# Reading a Nanobody Interface One Mutation at a Time

The target is a DUF6794 domain-containing protein from Chlorobiaceae, and the binder is a nanobody, a single antibody domain of 120 residues. Every structure and every binding effect described here is computed; nothing has been measured in a laboratory. Residues are numbered sequentially along each chain.

Target sequence: MPKKSHWPKTIKNATERIIAQMSEEDKRTLRGTNKEELAKFNFGMGVYIRNKFGLFDGNEALMKACALSQHGEIYNIFYGDDPDSAAGVIIEAVWKELKSAA

Starting nanobody sequence: DVQLVESGGGLVQPGGSLRLSCAASGDISSYFKTGWYRQAPGKQRELVATIREGGKTEYADSVKGRFTISRDNAKNTVYLQMNSLRPEDTAVYYCNAKALTGLLSAKDYWGQGTLVTVSS

In the starting model, the nanobody sits on a largely helical face of the target, and its three variable loops (CDR1, CDR2 and CDR3) all take part. CDR3 brings three leucines. The binder's L100 lies against the target's G44 and V47. L103 nestles among Q21, M22 and Y48, while its backbone hydrogen-bonds to the backbone of M45. L104 fits between D26, T29, F41 and M45.

CDR2 supplies charge. The binder's R52 forms a salt bridge with the target's D84, although it also lies near R50, which carries the same charge. E53 forms a salt bridge with that R50 and rests against F56. From CDR1, F32 covers F43 and V47.

The site therefore mixes greasy patches with charged spots. In each round, mutations are made to the best design so far, called the template. Before reading on from a heading, try to guess the outcome.

## Round 1: R52K and L100D

R52K in CDR2 and L100D in CDR3 are made together, and the pair is a poorer predicted binder than the template. The starting design remains the template. R52 pairs with the target's D84, and K52 would keep the positive charge. L100 sits against G44 and V47, and D100 replaces its greasy side chain with a negative charge. The model gives no reliable placement for either new residue. A charge beside V47 is probably unwelcome, but the round cannot separate the two mutations.

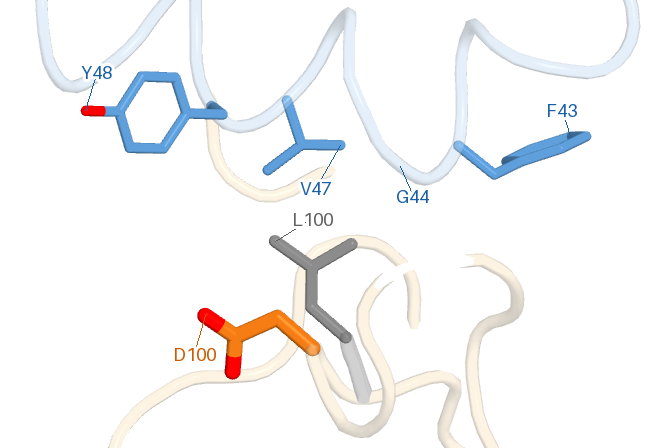
L100D, with the old side chain in gray, the new one in orange and the target's F43, G44, V47 and Y48 in blue; the variant is laid onto the earlier design's pose. Here and below, any dashes link polar atoms that lie close in one sampled model; only those that persist from model to model count as bonds in the text.

## Round 2: E53K and L104I

This round joins E53K in CDR2 to L104I in CDR3. Predicted binding is weaker with both in place, so neither is kept. E53 offers a negative charge to the target's R50 and also touches F56; K53 reverses that charge. L104 lies among D26, T29, F41 and M45, and isoleucine is equally greasy but differently branched. The new contacts cannot be read with confidence. Repulsion between K53 and R50 is a plausible cost, though the blame may be shared with L104I.

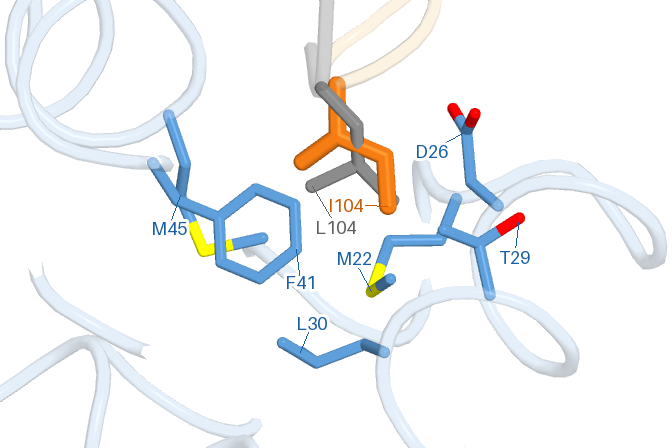
L104I beside the target's M22, D26, T29, L30, F41 and M45.

## Round 3: L100M and L103T

Two CDR3 leucines change at once, L100 to methionine and L103 to threonine. The double mutant is a poorer predicted binder, and the template is unchanged. M100 remains greasy and flexible where L100 met G44 and V47. T103 is a larger departure, being smaller and more polar than the leucine that sits among Q21, M22 and Y48. Neither replacement has a dependable modelled position. The smaller T103 may fill its site less well, but this pairing does not prove it.

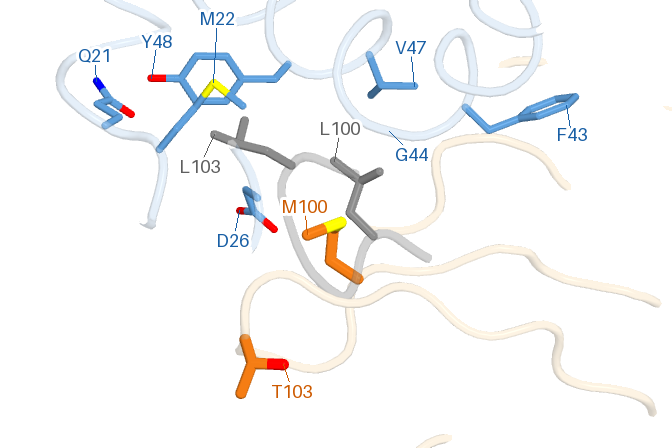
L103T and L100M beside the target's Q21, M22, D26, F43, G44, V47 and Y48, with the variant laid onto the earlier design's pose.

## Round 4: R52M and L104F

R52M in CDR2 is combined with L104F in CDR3, and computed binding goes down. Both mutations are dropped. M52 has no charge to offer the target's D84, the salt-bridge partner of R52, although it also removes the like charge near R50. F104 puts a bulky aromatic ring where L104 touched D26, T29, F41 and M45. The model does not settle on a trustworthy arrangement for either. Losing the charge pair with D84 could explain part of the result; how much belongs to F104 is unknown.

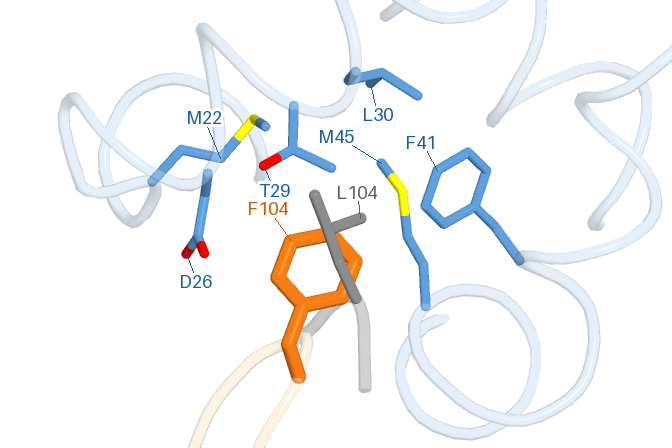
L104F beside the target's M22, D26, T29, L30, F41 and M45.

## Round 5: L104H

L104H stands alone this time, and its predicted effect is negative. The template keeps its leucine. In CDR3, L104 is in contact with the target's D26, T29, F41 and M45, a pocket with greasy walls at F41 and M45. Histidine brings a polar ring instead, and its contacts cannot be assigned reliably. The likely problem is polarity where a greasy side chain fits. Since nothing else changes, this is clearer evidence for L104 than the two earlier pairs gave.

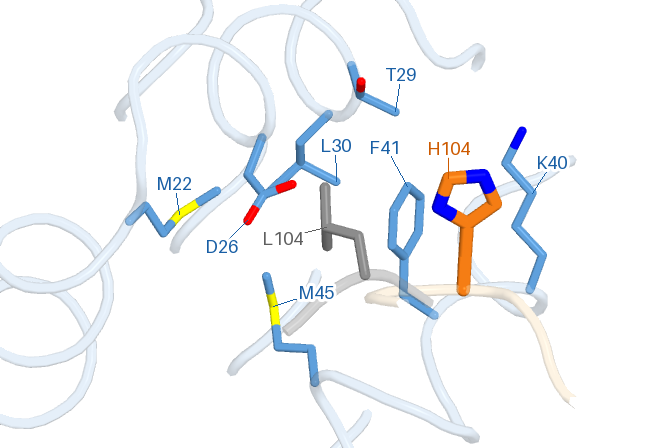
L104H beside the target's M22, D26, T29, L30, K40, F41 and M45.

## Round 6: S30Y

S30Y changes a small CDR1 residue into a large aromatic one, and the result is a better predicted binder. Y30 is carried forward in the new template. S30 makes no lasting contact with the target, whereas Y30 lies against the target's Y48 and N51. The neighboring S29 also gains a hydrogen bond from its backbone to N51. The simplest inference is one of size: tyrosine reaches a surface that serine is too short to use.

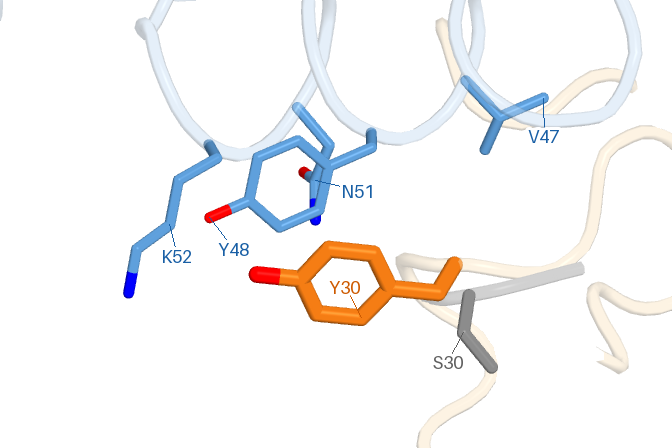
S30Y beside the target's V47, Y48, N51 and K52, with the old binder laid onto the new pose.

## Round 7: G102S and S105R

G102S and S105R enter CDR3 together, and predicted binding is much stronger. Both join Y30 in the template. Before the change, G102 and S105 have only slight contact with the target's G44. Afterwards, S102 hydrogen-bonds to D26 and R105 forms a salt bridge with the same residue. The backbone of L103 gains a hydrogen bond to D26 as well. A negative charge plausibly welcomes a positive partner and a polar one, but the round does not show how much each mutation contributes.

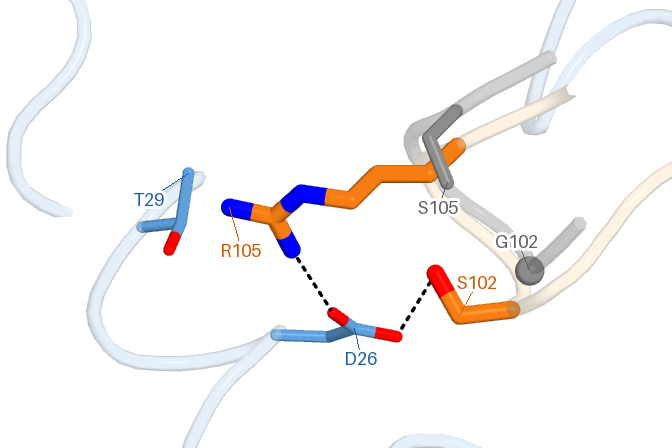
S105R and G102S beside the target's D26 and T29.

## Round 8: I28M

I28M swaps one greasy CDR1 residue for another, yet the variant is a far poorer predicted binder. I28 stays in the template. It has only marginal contact with the target's M1 and N51, and M28 has no stable contact at all. Elsewhere, E53 gains contact with N51, but two backbone hydrogen bonds disappear: Y31 to N51 and L103 to D26. The change may disturb the loop's support rather than a direct contact, though the contact list does not account for so large a drop.

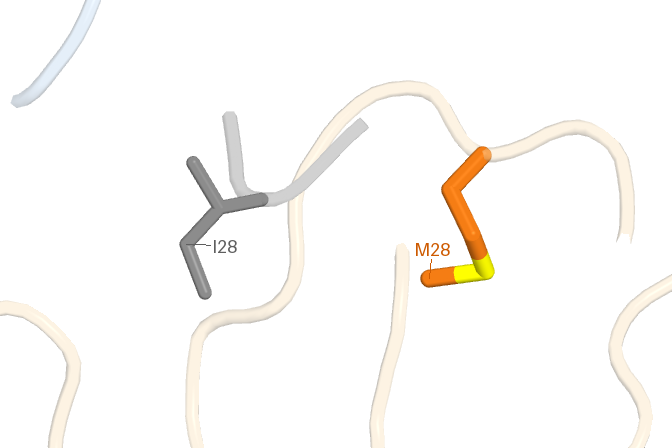
I28M, with the old binder laid onto the new pose and no target residue close enough to be drawn.

## Round 9: G54L

G54L gives a CDR2 glycine a sizable greasy side chain, and computed binding falls sharply. The glycine stays. G54 only grazes the target's F56, while L54 settles against M1. That new contact comes with losses in CDR1: the salt bridge from D27 to K52, the backbone hydrogen bond from S29 to N51, and Y30's contact with Y48. The added bulk probably upsets how the binder sits, so one extra greasy contact is poor compensation.

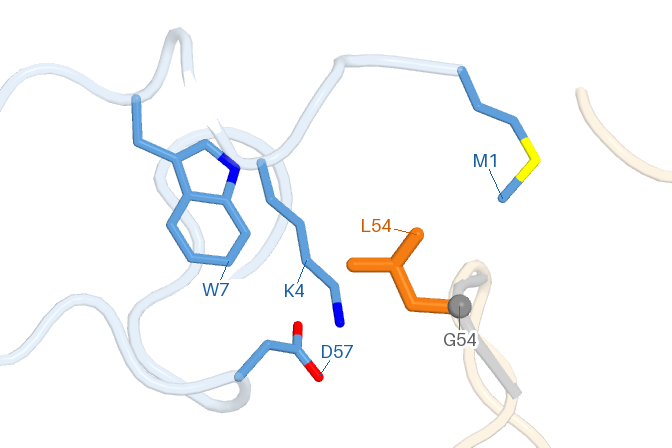
G54L beside the target's M1, K4, W7 and D57, with the old binder laid onto the new pose.

## Round 10: A99I

A99I enlarges a residue at the start of CDR3, and the outcome is a poorer predicted binder. The mutation is not kept. Neither A99 nor I99 makes a steady contact with the target, so any effect must be indirect. Y30 gains contact with the target's N51 and K52, but D27 loses its salt bridge with K52, and the backbones of S29 and Y31 lose their hydrogen bonds to N51. Extra bulk may shift the loops slightly; the contacts alone do not settle the matter.

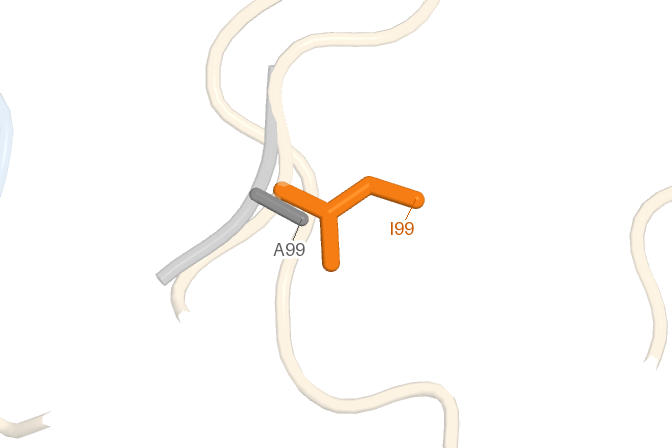
A99I, with no target residue close enough to be drawn.

## Round 11: G54L and L103M

G54L returns, now with L103M in CDR3, and the pair is a far poorer predicted binder. The template keeps G54 and L103. This time L54 lies against the target's F56. M103 retains every contact L103 had, including its backbone hydrogen bonds to D26 and M45, and adds I18. Meanwhile D27 loses its salt bridge with K52, Y31 its backbone hydrogen bond to N51, and F32 its contact with F43. Because G54L alone also does badly, it is a likely contributor; the effect of M103 by itself remains unknown.

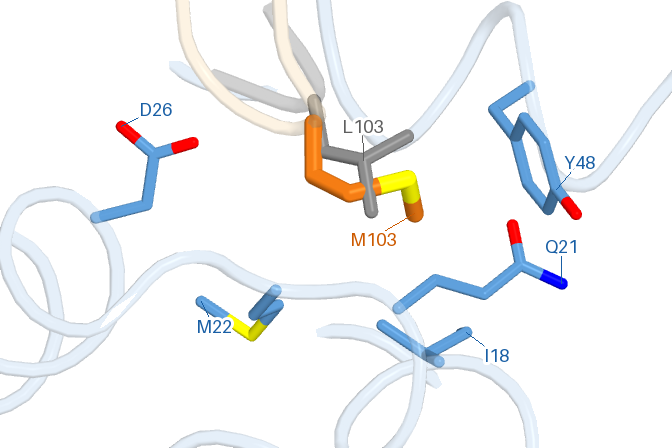
L103M beside the target's I18, Q21, M22, D26 and Y48.

## Round 12: K33I

K33I replaces a charged CDR1 residue with a greasy one, and predicted binding is weaker. K33 stays. The lysine has no steady contact, while I33 gains one with the target's F43, and E53 now touches N51. Set against these are the lost D27 salt bridge with K52 and the lost backbone hydrogen bonds from S29 and Y31 to N51. A greasy contact with F43 looks sensible in isolation, but it apparently does not repay the polar contacts lost around it.

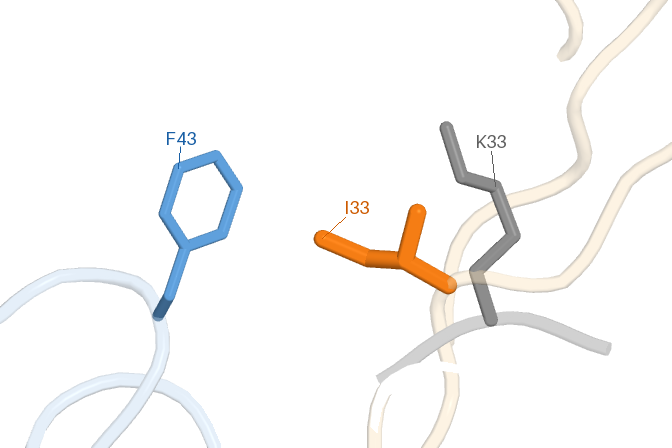
K33I beside the target's F43.

## Round 13: A106D

A106D places a negative charge late in CDR3, and its predicted effect is strongly negative. The alanine is retained. A106 has a faint contact with the target's F43, and D106 has no stable contact. The backbone of Y31 also loses its hydrogen bond to N51, while E53 loses both its hydrogen bond to N51 and its contact with the side of R50. A charge near the aromatic F43 is probably a poor match, and no new partner appears for it.

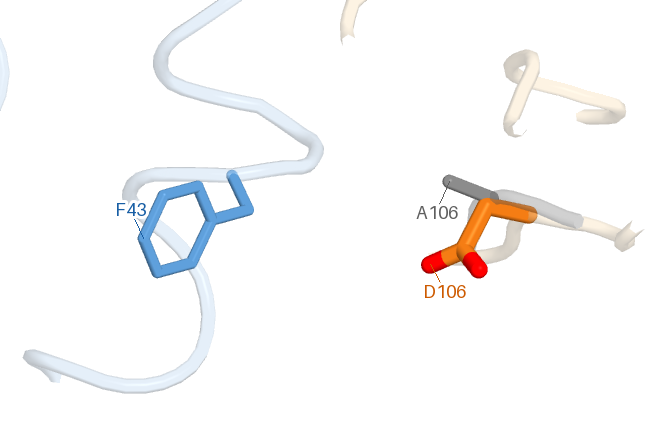
A106D beside the target's F43.

## Round 14: S29V

S29V puts a branched, greasy residue into CDR1 and gives a poorer predicted binder. S29 remains for now in the template. Its backbone hydrogen-bonds to the target's N51, whereas V29 makes no steady contact. Y30 gains contact with N51, but D27 loses K52, Y31 loses its backbone bond to N51, and L103 loses its backbone bond to D26. Valine probably suits this polar neighborhood badly, since its side chain has nothing to offer N51 or K52.

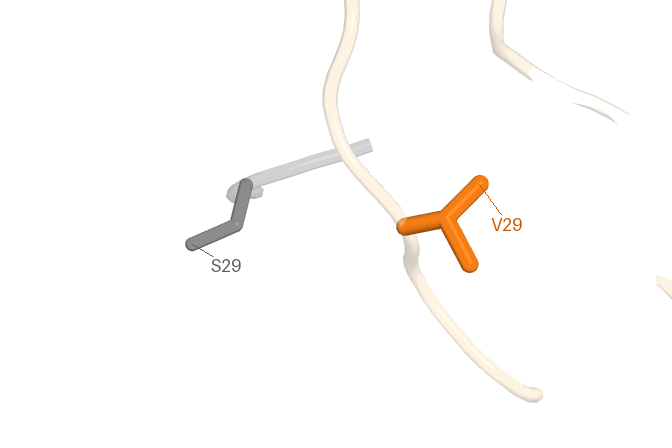
S29V, with the old binder laid onto the new pose and no target residue close enough to be drawn.

## Round 15: E53R

E53R reverses a charge in CDR2, and the variant is a far poorer predicted binder. E53 stays. In the template it forms a salt bridge with the target's R50, hydrogen-bonds to N51, and touches V47 and F56, despite lying near the like-charged D84. No trustworthy contacts can be assigned to R53. The likeliest cost is a positive charge facing R50. Tested alone, this reversal strengthens the suspicion that E53K did harm in its earlier pairing.

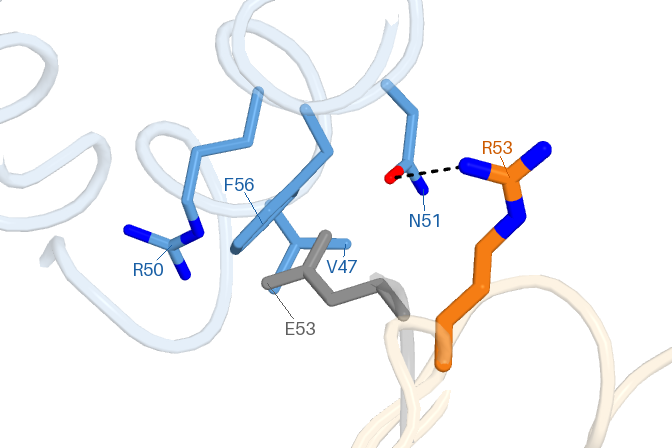
E53R beside the target's V47, R50, N51 and F56.

## Round 16: S29N

S29N revisits CDR1 with a polar side chain, and the predicted effect is positive. N29 is carried forward. The backbone hydrogen bond from position 29 to the target's N51 survives, and the asparagine also touches Y48, N51 and K52. The D27 salt bridge with K52 and the contact between L104 and M45 are lost, yet the balance still favors the mutation. A longer polar side chain seems to suit this patch better than serine or valine.

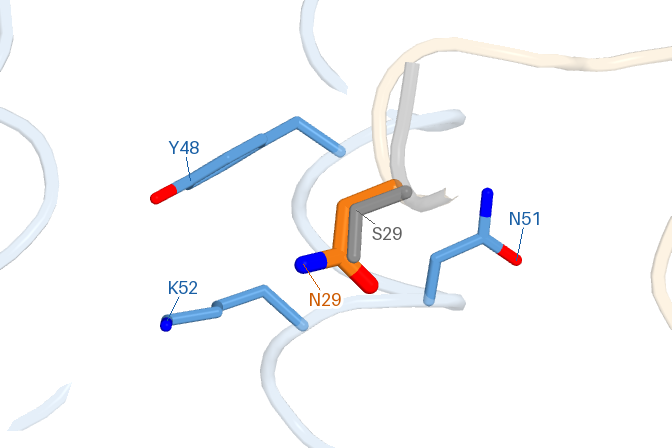
S29N beside the target's Y48, N51 and K52.

## The design that emerges

The best design overall carries S29N, S30Y, G102S and S105R, and it is a far better predicted binder than the starting nanobody. Its modelled interface is well defined.

Final nanobody sequence: DVQLVESGGGLVQPGGSLRLSCAASGDINYYFKTGWYRQAPGKQRELVATIREGGKTEYADSVKGRFTISRDNAKNTVYLQMNSLRPEDTAVYYCNAKALTSLLRAKDYWGQGTLVTVSS

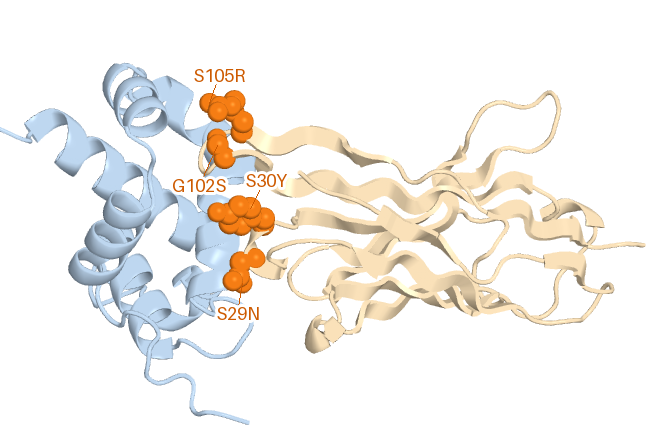
The whole final complex, with the target in pale blue, the binder in pale orange, and the side chains that differ from the start as orange spheres.

## What this target wants from a binder

The predictions favor a binder that keeps a greasy CDR3 core and surrounds it with well-matched polar and charged contacts. Leucine is the best choice tried at 100, 103 and 104. The case is clearest at 104, where histidine fails alone; at 100 and 103, every replacement came with a partner, so the lesson is softer. F32 was never varied, but its contact with the target's F43 and V47 persists in the final model.

The target's D26 appears to reward a polar or positive CDR3. S102 and R105 both reach it, though their separate shares are unknown. At position 53, the predictions favor a negative charge facing R50, and a positive one is best avoided. R52 still pairs with D84 in the final model, but its replacements were only tested in company.

In CDR1, a large aromatic residue at 30 and a polar asparagine at 29 suit the patch around Y48, N51 and K52, while valine at 29 does not. Leucine at 54, aspartate at 106 and methionine at 28 are predicted to be costly, and isoleucine at 33 or 99 is also unfavorable. Several of these bring new contacts and still lose, so a new contact is worth judging by what happens to the rest of the interface. Nor is any single loss decisive: the salt bridge from D27 to K52 vanishes in several poorer variants, and in the best design too.